# Designing a minibinder against a bacterial hemerythrin domain

The target was a bacterial hemerythrin HHE cation binding domain protein.

Target sequence: MKRHPSLVELSKEHHDGLILAQILKKDAPAYRDLPSDREGKRKYALQFYREDLVKHFYKEEKILLPFCSGISPELDKLFQRMLEEHKRLEKLFDKLKNESDYENAMHEIGKLLDDHIRMEERELFESVQKHLDEEKLSLLSQKLKG

Starting binder sequence: MARRKSLRERFRDRLEREMVRLVRRSIRENGRPDVEAAARELRARIEAFLGPGAGPEKREFFLQDLEDVVAPLRPQ

A model of the two together, with the target as the first chain:
């Protein structure tokens, strides 16, 4: 599936998210040079959330969503699902930060982040590309860069 | 201090190091580089890392990283 240039940077950020999701799942095989011990995974995930994922959500919630709002009922529903999943992820990261028994939260983040990124790539971004013409996608690209 | 490497950067850097190492091993053992054998071995490691439940889109993301590392080492 070819990603339109306007969405490529968001899709690149999803690649990092998929790797994080994989290492956070229970019984994930270790991969050399990626965090592998429980506390190392937790520390990296919390840093990733604060430094990368919050910015990623901001672009989707405050730039992409308003730009696409009202174009199609299908697209509006996908953005509502996006918002609900972002809220669920935020609650899980809060548990990962604050609870001493955080292993279940870590696993749930891995599962939800994986499913969430899949939804955004397969459904949301596809729907954006389907409903916006090249002129609008060019404008979206400018807003996301800037 | 340089910014912290992303997970994707770490993932790709490890693939690059392993590709170089495996190709050098093929030269030592067989007298010539074997890029495709190295790539097959690393593909198997990626598949193991992802597990059997990974969908085709997720698999494609990770295998593209491998192809990006392998392609420069091919003869041409």

Every structure and outcome here was a computed prediction, and nothing was measured in a laboratory.

## The third helix and the N-terminal loop

The first variant was Lys58Gln, in the binder's third helix. Lys58 formed a salt bridge with target Asp114 and a hydrogen bond to target Gln22, while lying near the like charge of target Lys25. The variant ranked lower than the starting design, which remained the current lead. No reliable binding arrangement was predicted, so the loss of charge pairing was only a plausible cause.

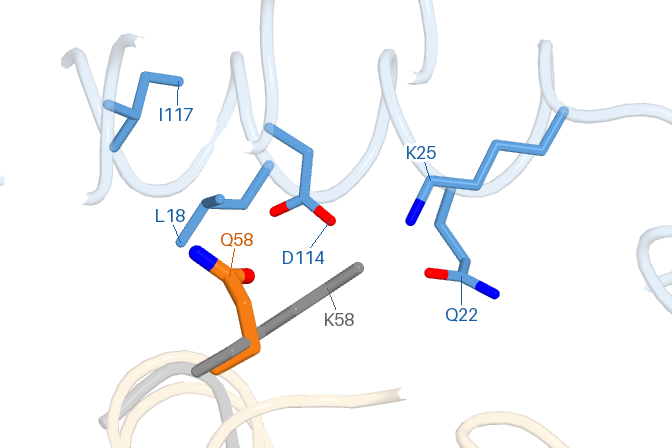
Lys58Gln laid onto the earlier pose, with the old side chain gray, the new one orange, and target residues including Gln22, Lys25 and Asp114 blue. The close-ups each come from a single predicted structure, whose polar contacts are dashed; only those that persist from model to model count as bonds in the text.

Ser6Thr/Glu57Ile/Lys58Gln combined that substitution with two others. Binder Ser6, in the N-terminal loop, hydrogen-bonded to target Asp16, and binder Glu57, in the third helix, formed a salt bridge with target Arg122. This variant ranked higher and became the current lead.

Thr6 kept the hydrogen bond and also rested against target Asp16. Ile57 lay against target Arg118, Glu121 and Arg122, while Gln58 hydrogen-bonded to target Asp114. Long charged side chains have nonpolar stems, which may have suited isoleucine. Since Lys58Gln alone had ranked lower, the gain presumably depended on one or both of its companions, but their contributions could not be separated.

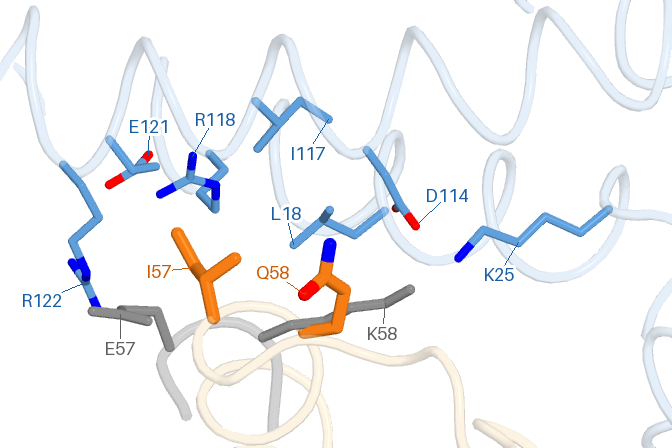
Glu57Ile and Lys58Gln beside target Asp114, Arg118, Glu121 and Arg122.

## In and around the first helix

Arg8Lys exchanged one positive side chain for another in the binder's first helix. Arg8 hydrogen-bonded to target His15, lay against His15 and Ile19, and made a backbone hydrogen bond with Asp16. The lysine version ranked lower. It still touched His15 and kept the backbone bond, but lost the His15 hydrogen bond and the Ile19 contact. Charge alone seemed insufficient here, probably because lysine lacks arginine's reach and its broad, flat guanidinium group.

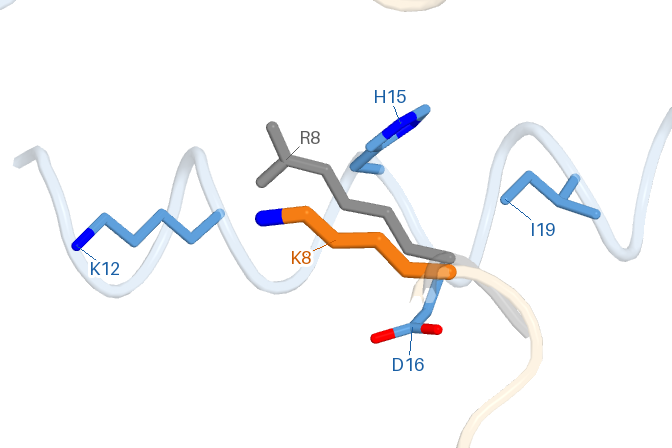
Arg8Lys with target Lys12, His15, Asp16 and Ile19.

Farther along that helix, Val20Arg replaced a residue that had no consistent contact with the target. The ranking was essentially unchanged, and the substitution was not kept. Arginine found no steady partner either, which likely explained why so large a chemical change mattered so little.

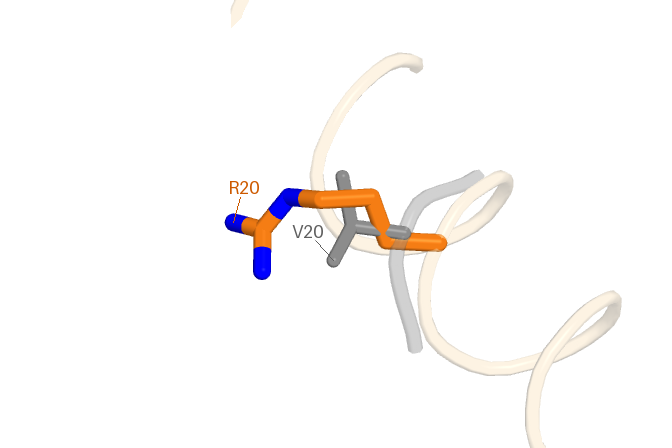
Val20Arg, with no target residue near enough to be drawn.

Arg4Tyr/Leu7Asp/Phe49Tyr spanned three parts of the binder. In the current lead, loop residue Arg4 hydrogen-bonded to target Tyr44, touched Gln47 and formed salt bridges with Glu51 and Asp52. Leu7, in the first helix, nestled among target Ile19, Leu20, Pro35 and Tyr44. Phe49, in the second helix, lay against target Gln22, Ile23 and Tyr31.

The variant ranked far lower and could not be placed on the target with confidence. Putting aspartate's charge in a largely nonpolar pocket was a likely cost, although either tyrosine could also have contributed.

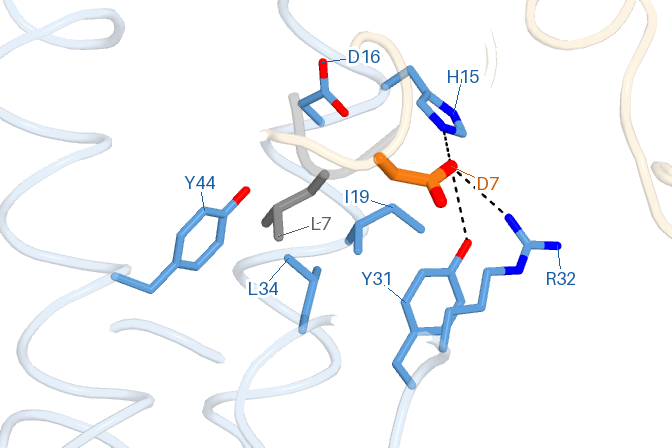
Leu7Asp with target residues including Ile19, Leu34 and Tyr44.

Arg14Glu reversed a charge in the first helix. Binder Arg14 lay along target Tyr31 and Arg32, close to the latter's positive charge, and formed a salt bridge with target Asp33. The reversal ranked far lower. Glu14 still touched Tyr31 and Arg32, but now brought a negative charge near Asp33. Turning that attraction into repulsion probably outweighed any relief beside Arg32.

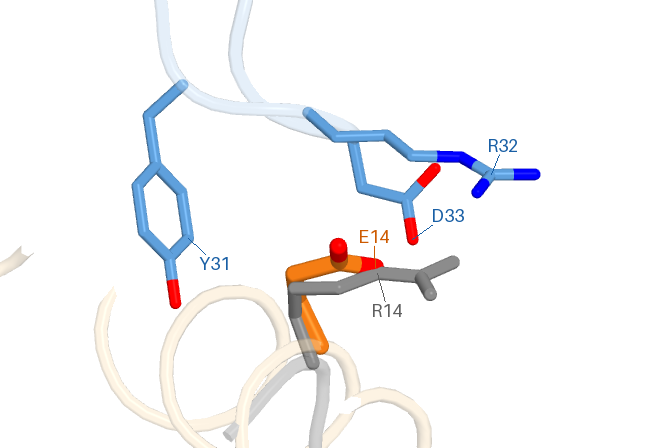
Arg14Glu facing target Tyr31, Arg32 and Asp33.

Arg14Trp put a large, neutral ring system in place of the same arginine and its salt bridge. It ranked lower than the current lead. Trp14 touched only target Tyr31, the binder shifted, and binder Arg8 lost its hydrogen bond to target His15. Together, the two variants suggested that target Asp33 set the preference at this position: removing the positive charge was costly, and reversing it was more so.

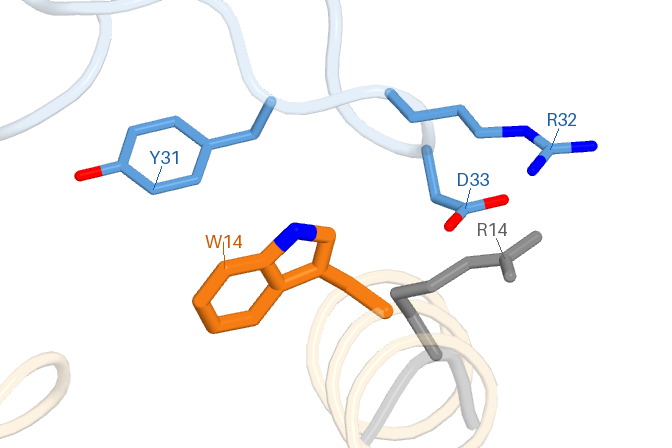
Arg14Trp beside target Tyr31, Arg32 and Asp33.

## The second helix, the aromatic contacts and the approach to target Asp114

Ile46Val removed one carbon from a residue in the binder's second helix that made no lasting contact with the target. The variant ranked higher and took over as the current lead. Val46 had no steady target contact either, but binder Leu7 and Phe49 now reached target Leu34, and binder Gly53 gained a backbone hydrogen bond with target Lys25. Some polar contacts disappeared, including the hydrogen bond from binder Gln58 to target Asp114. A small adjustment within the binder may have reseated its surface, though the contacts offered no direct explanation.

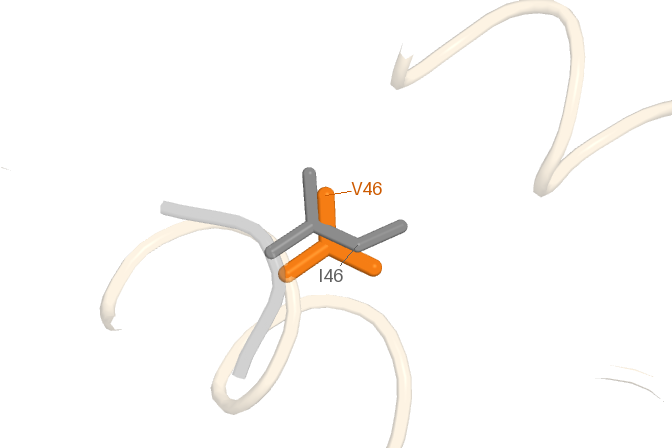
Ile46Val, with no target residue close enough to appear.

Phe11Gln/Phe49Lys/Phe62Leu replaced an aromatic ring in each binder helix. Phe11 touched target Ile19 and Tyr31, Phe49 met target Gln22, Ile23, Tyr31 and Leu34, and Phe62 covered target Leu18, Ile19 and Gln22. This combination ranked far lower, and no dependable complex emerged. The rings had probably shielded a shared, largely hydrophobic patch that two polar residues and a smaller leucine covered poorly. No single substitution could be blamed.

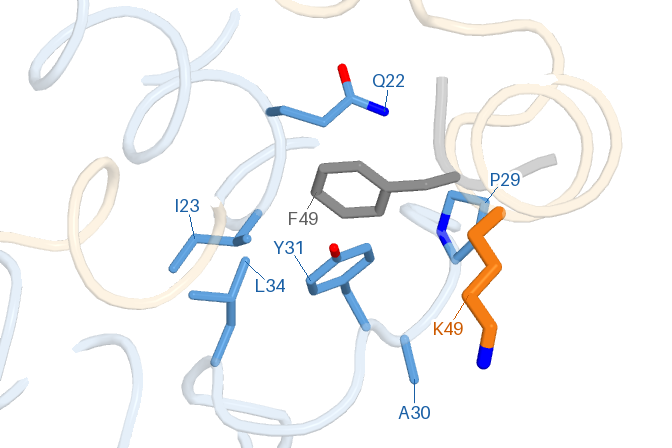
Phe49Lys laid onto the earlier pose, near target Gln22, Ile23, Tyr31 and Leu34.

Gly55Ser added a small side chain in the loop before the binder's third helix, where glycine made a backbone hydrogen bond with target Asp114. It ranked higher and was carried forward as the current lead. Ser55 also hydrogen-bonded to Asp114, now with a hydroxyl available. That group is a good partner for a carboxylate, and serine is less flexible than glycine, so either property may have helped.

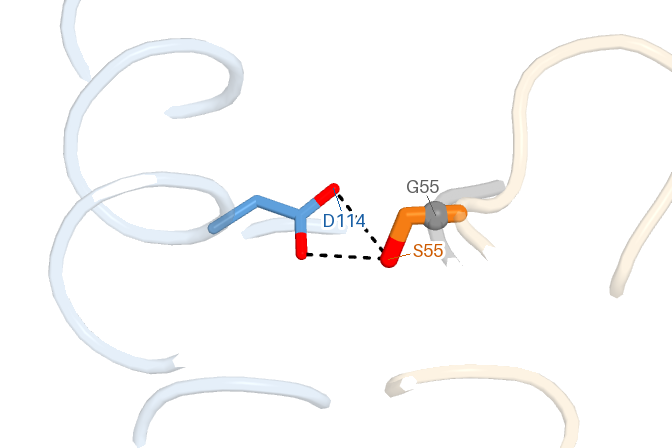
Gly55Ser next to target Asp114.

Next came Glu18Tyr/Gln58Glu/Glu60Met. Binder Glu18, in the first helix, had no regular target partner. In the third helix, Gln58 touched target Leu18 and Asp114 and hydrogen-bonded to target Lys25 and the Leu18 backbone, while binder Glu60 formed a salt bridge with target Arg122. The variant ranked far lower.

The binder shifted, with Glu58 pairing with target Arg118 and Arg122, Met60 only grazing target Arg3, and Tyr18 still unengaged. Binder Thr6 and Arg8 lost their respective hydrogen bonds to target Asp16 and His15. The new salt bridges may have come at the expense of the original fit, although the substitutions were not tested separately.

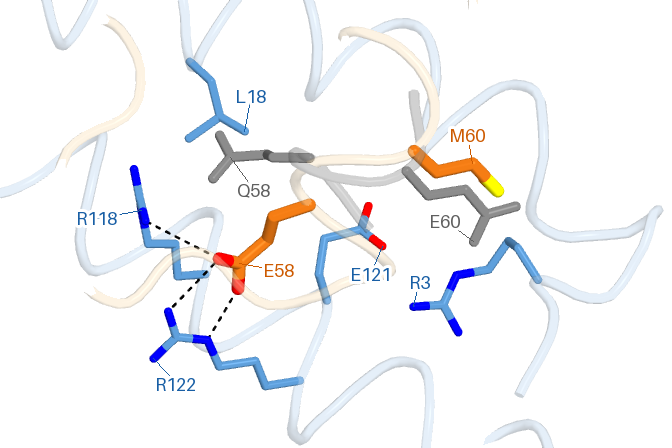
Gln58Glu and Glu60Met near target Arg3, Arg118 and Arg122, with the old binder laid onto the new pose.

## Along the target's His15 helix and the adjoining loop

Leu7Met changed the shape of the nonpolar binder residue seated among target Ile19, Leu20, Pro35 and Tyr44. It ranked far lower. Methionine kept most of those neighbors but exchanged target Leu20 for Leu34, and binder Arg10 lost its own contact with Leu34. The pocket appeared to favor leucine's compact, branched shape over a longer, more flexible chain, so hydrophobicity alone was probably not enough.

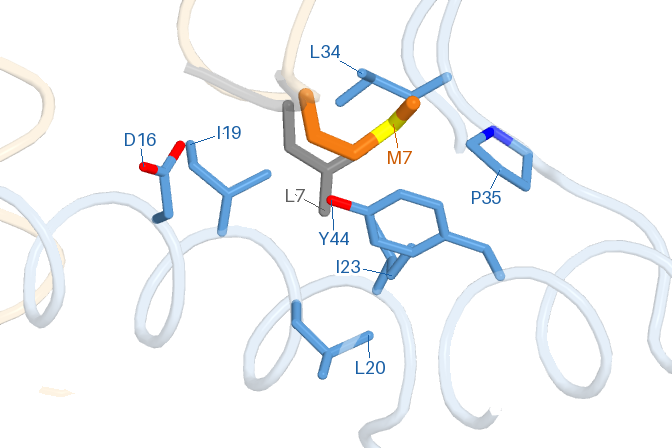
Leu7Met among target Ile19, Leu20, Leu34, Pro35 and Tyr44.

Gly51Phe introduced a ring in the loop after the binder's second helix, where glycine only brushed target Pro29. The variant ranked far lower, and its position on the target was uncertain. There may have been too little room for the ring, or the loop may have needed backbone angles that glycine adopts most easily.

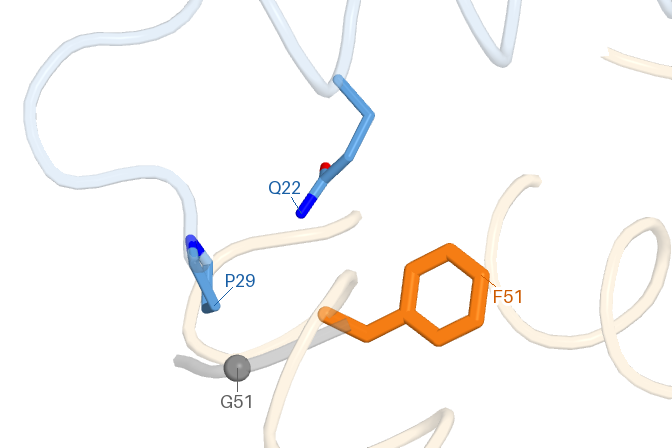
Gly51Phe laid onto the earlier pose, beside target Gln22 and Pro29.

Arg8Tyr returned to the binder arginine that hydrogen-bonded to target His15 and lay against Ile19. With tyrosine there, the design ranked far lower. Like lysine, it kept contact with His15 and the backbone bond with target Asp16, but lost the His15 hydrogen bond and the Ile19 contact. This time the binder also shifted, and its Leu7 parted from target Leu20 and Tyr44. Disturbing that neighboring pocket may have accounted for the larger drop.

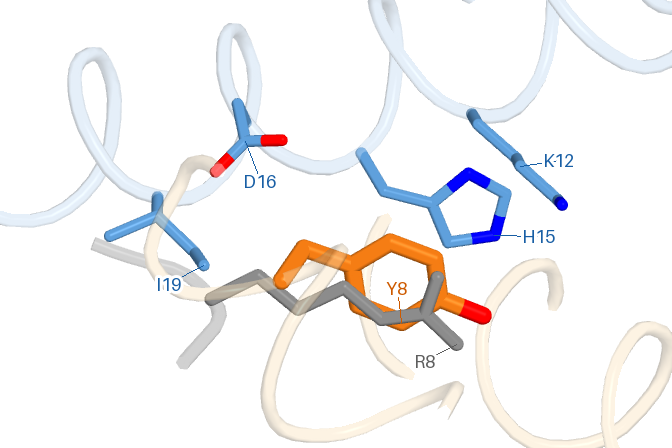
Arg8Tyr with target Lys12, His15, Asp16 and Ile19.

Gln58Ile replaced the binder amide that hydrogen-bonded to target Lys25 and the backbone of target Leu18. It ranked far lower. Isoleucine sat against target Leu18, Gln22 and Asp114 but made neither hydrogen bond, and binder Phe62 lost touch with Leu18. This site seemed to need a polar group, even though isoleucine had been accommodated at binder position 57 next door.

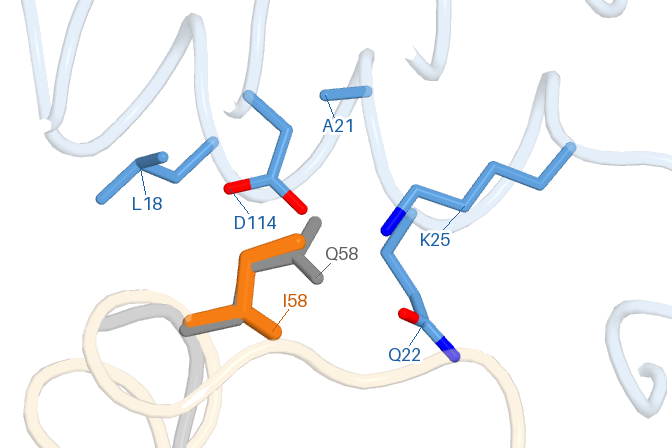
Gln58Ile among target Leu18, Gln22, Lys25 and Asp114.

Arg10Met removed the charge from a first-helix binder residue that leaned on target Leu34. The variant ranked about level with the current lead and was not adopted. Met10 kept the Leu34 contact and added one with target Tyr44. Arginine had probably contributed mainly through its nonpolar stem, a role methionine could also fill.

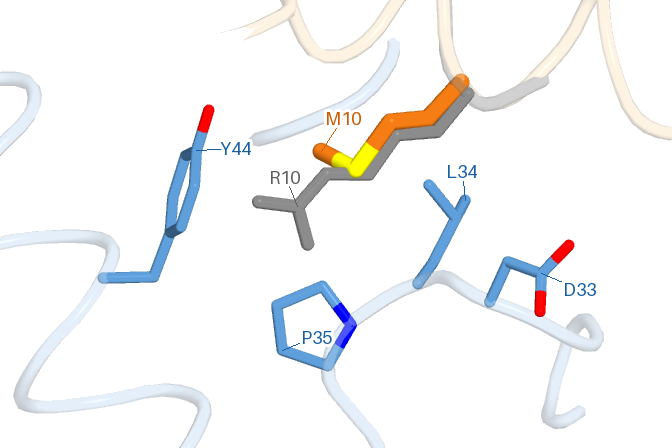
Arg10Met near target Asp33, Leu34, Pro35 and Tyr44.

Phe49Tyr/Gln58Phe/Phe61Leu altered the binder's second and third helices. Phe49 lay against target Gln22, Ile23, Tyr31 and Leu34, Gln58 hydrogen-bonded to target Leu18 and Lys25, and Phe61 rested on target His15, Leu18 and Glu121. The variant ranked far lower and yielded no trustworthy placement. A cost from losing glutamine's hydrogen bonds would have agreed with Gln58Ile, but the added hydroxyl at position 49 or the missing ring at position 61 could also have mattered.

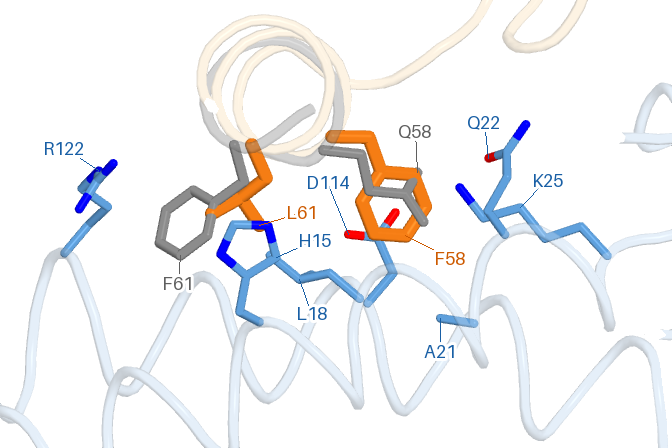
Gln58Phe and Phe61Leu laid onto the earlier pose, near target His15, Leu18, Lys25 and Asp114.

## The interface as a whole

The best design carried Ser6Thr/Ile46Val/Gly55Ser/Glu57Ile/Lys58Gln. It ranked far higher than the starting binder, and its interface was predicted with confidence.

Final binder sequence: MARRKTLRERFRDRLEREMVRLVRRSIRENGRPDVEAAARELRARVEAFLGPGASPIQREFFLQDLEDVVAPLRPQ

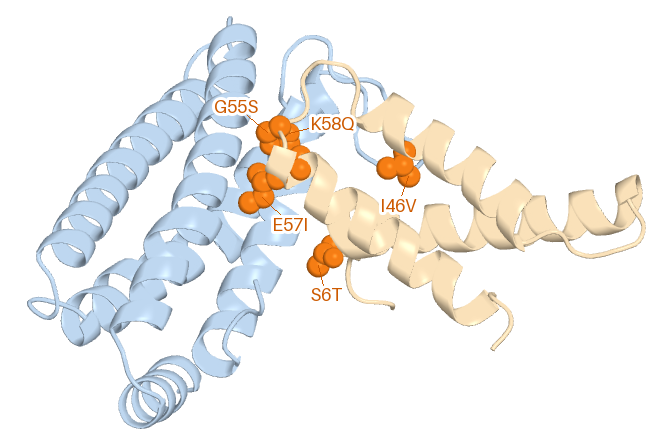
The final complex, with the target pale blue, the binder pale orange, and the side chains that differ from the start as orange spheres.

The predictions favored a binder that closely covered the target's hydrophobic surface around Leu18, Ile19, Leu20, Ile23 and Tyr31. Leucine at binder position 7 was strongly preferred to methionine. Phenylalanines at 11, 49, 61 and 62 supplied much of the remaining cover, although they were only ever changed in combinations.

Around that center, the predictions favored specific polar partners on the binder: arginine at 8 for target His15, arginine at 14 for target Asp33, and serine at 55 for target Asp114. Glutamine at 58, which ended up hydrogen-bonded to target Lys25 and the Leu18 backbone, was favored when introduced together with binder Thr6 and Ile57, but not alone. Valine was preferred to isoleucine at binder position 46 without steadily touching the target, while positions 10 and 20 tolerated the one alternative tried at each.

The changes to avoid, according to the predictions, were replacing binder Arg8 even with lysine, removing or reversing the charge at 14, making 58 nonpolar, putting a bulky ring at Gly51, and stripping several aromatic contacts at once.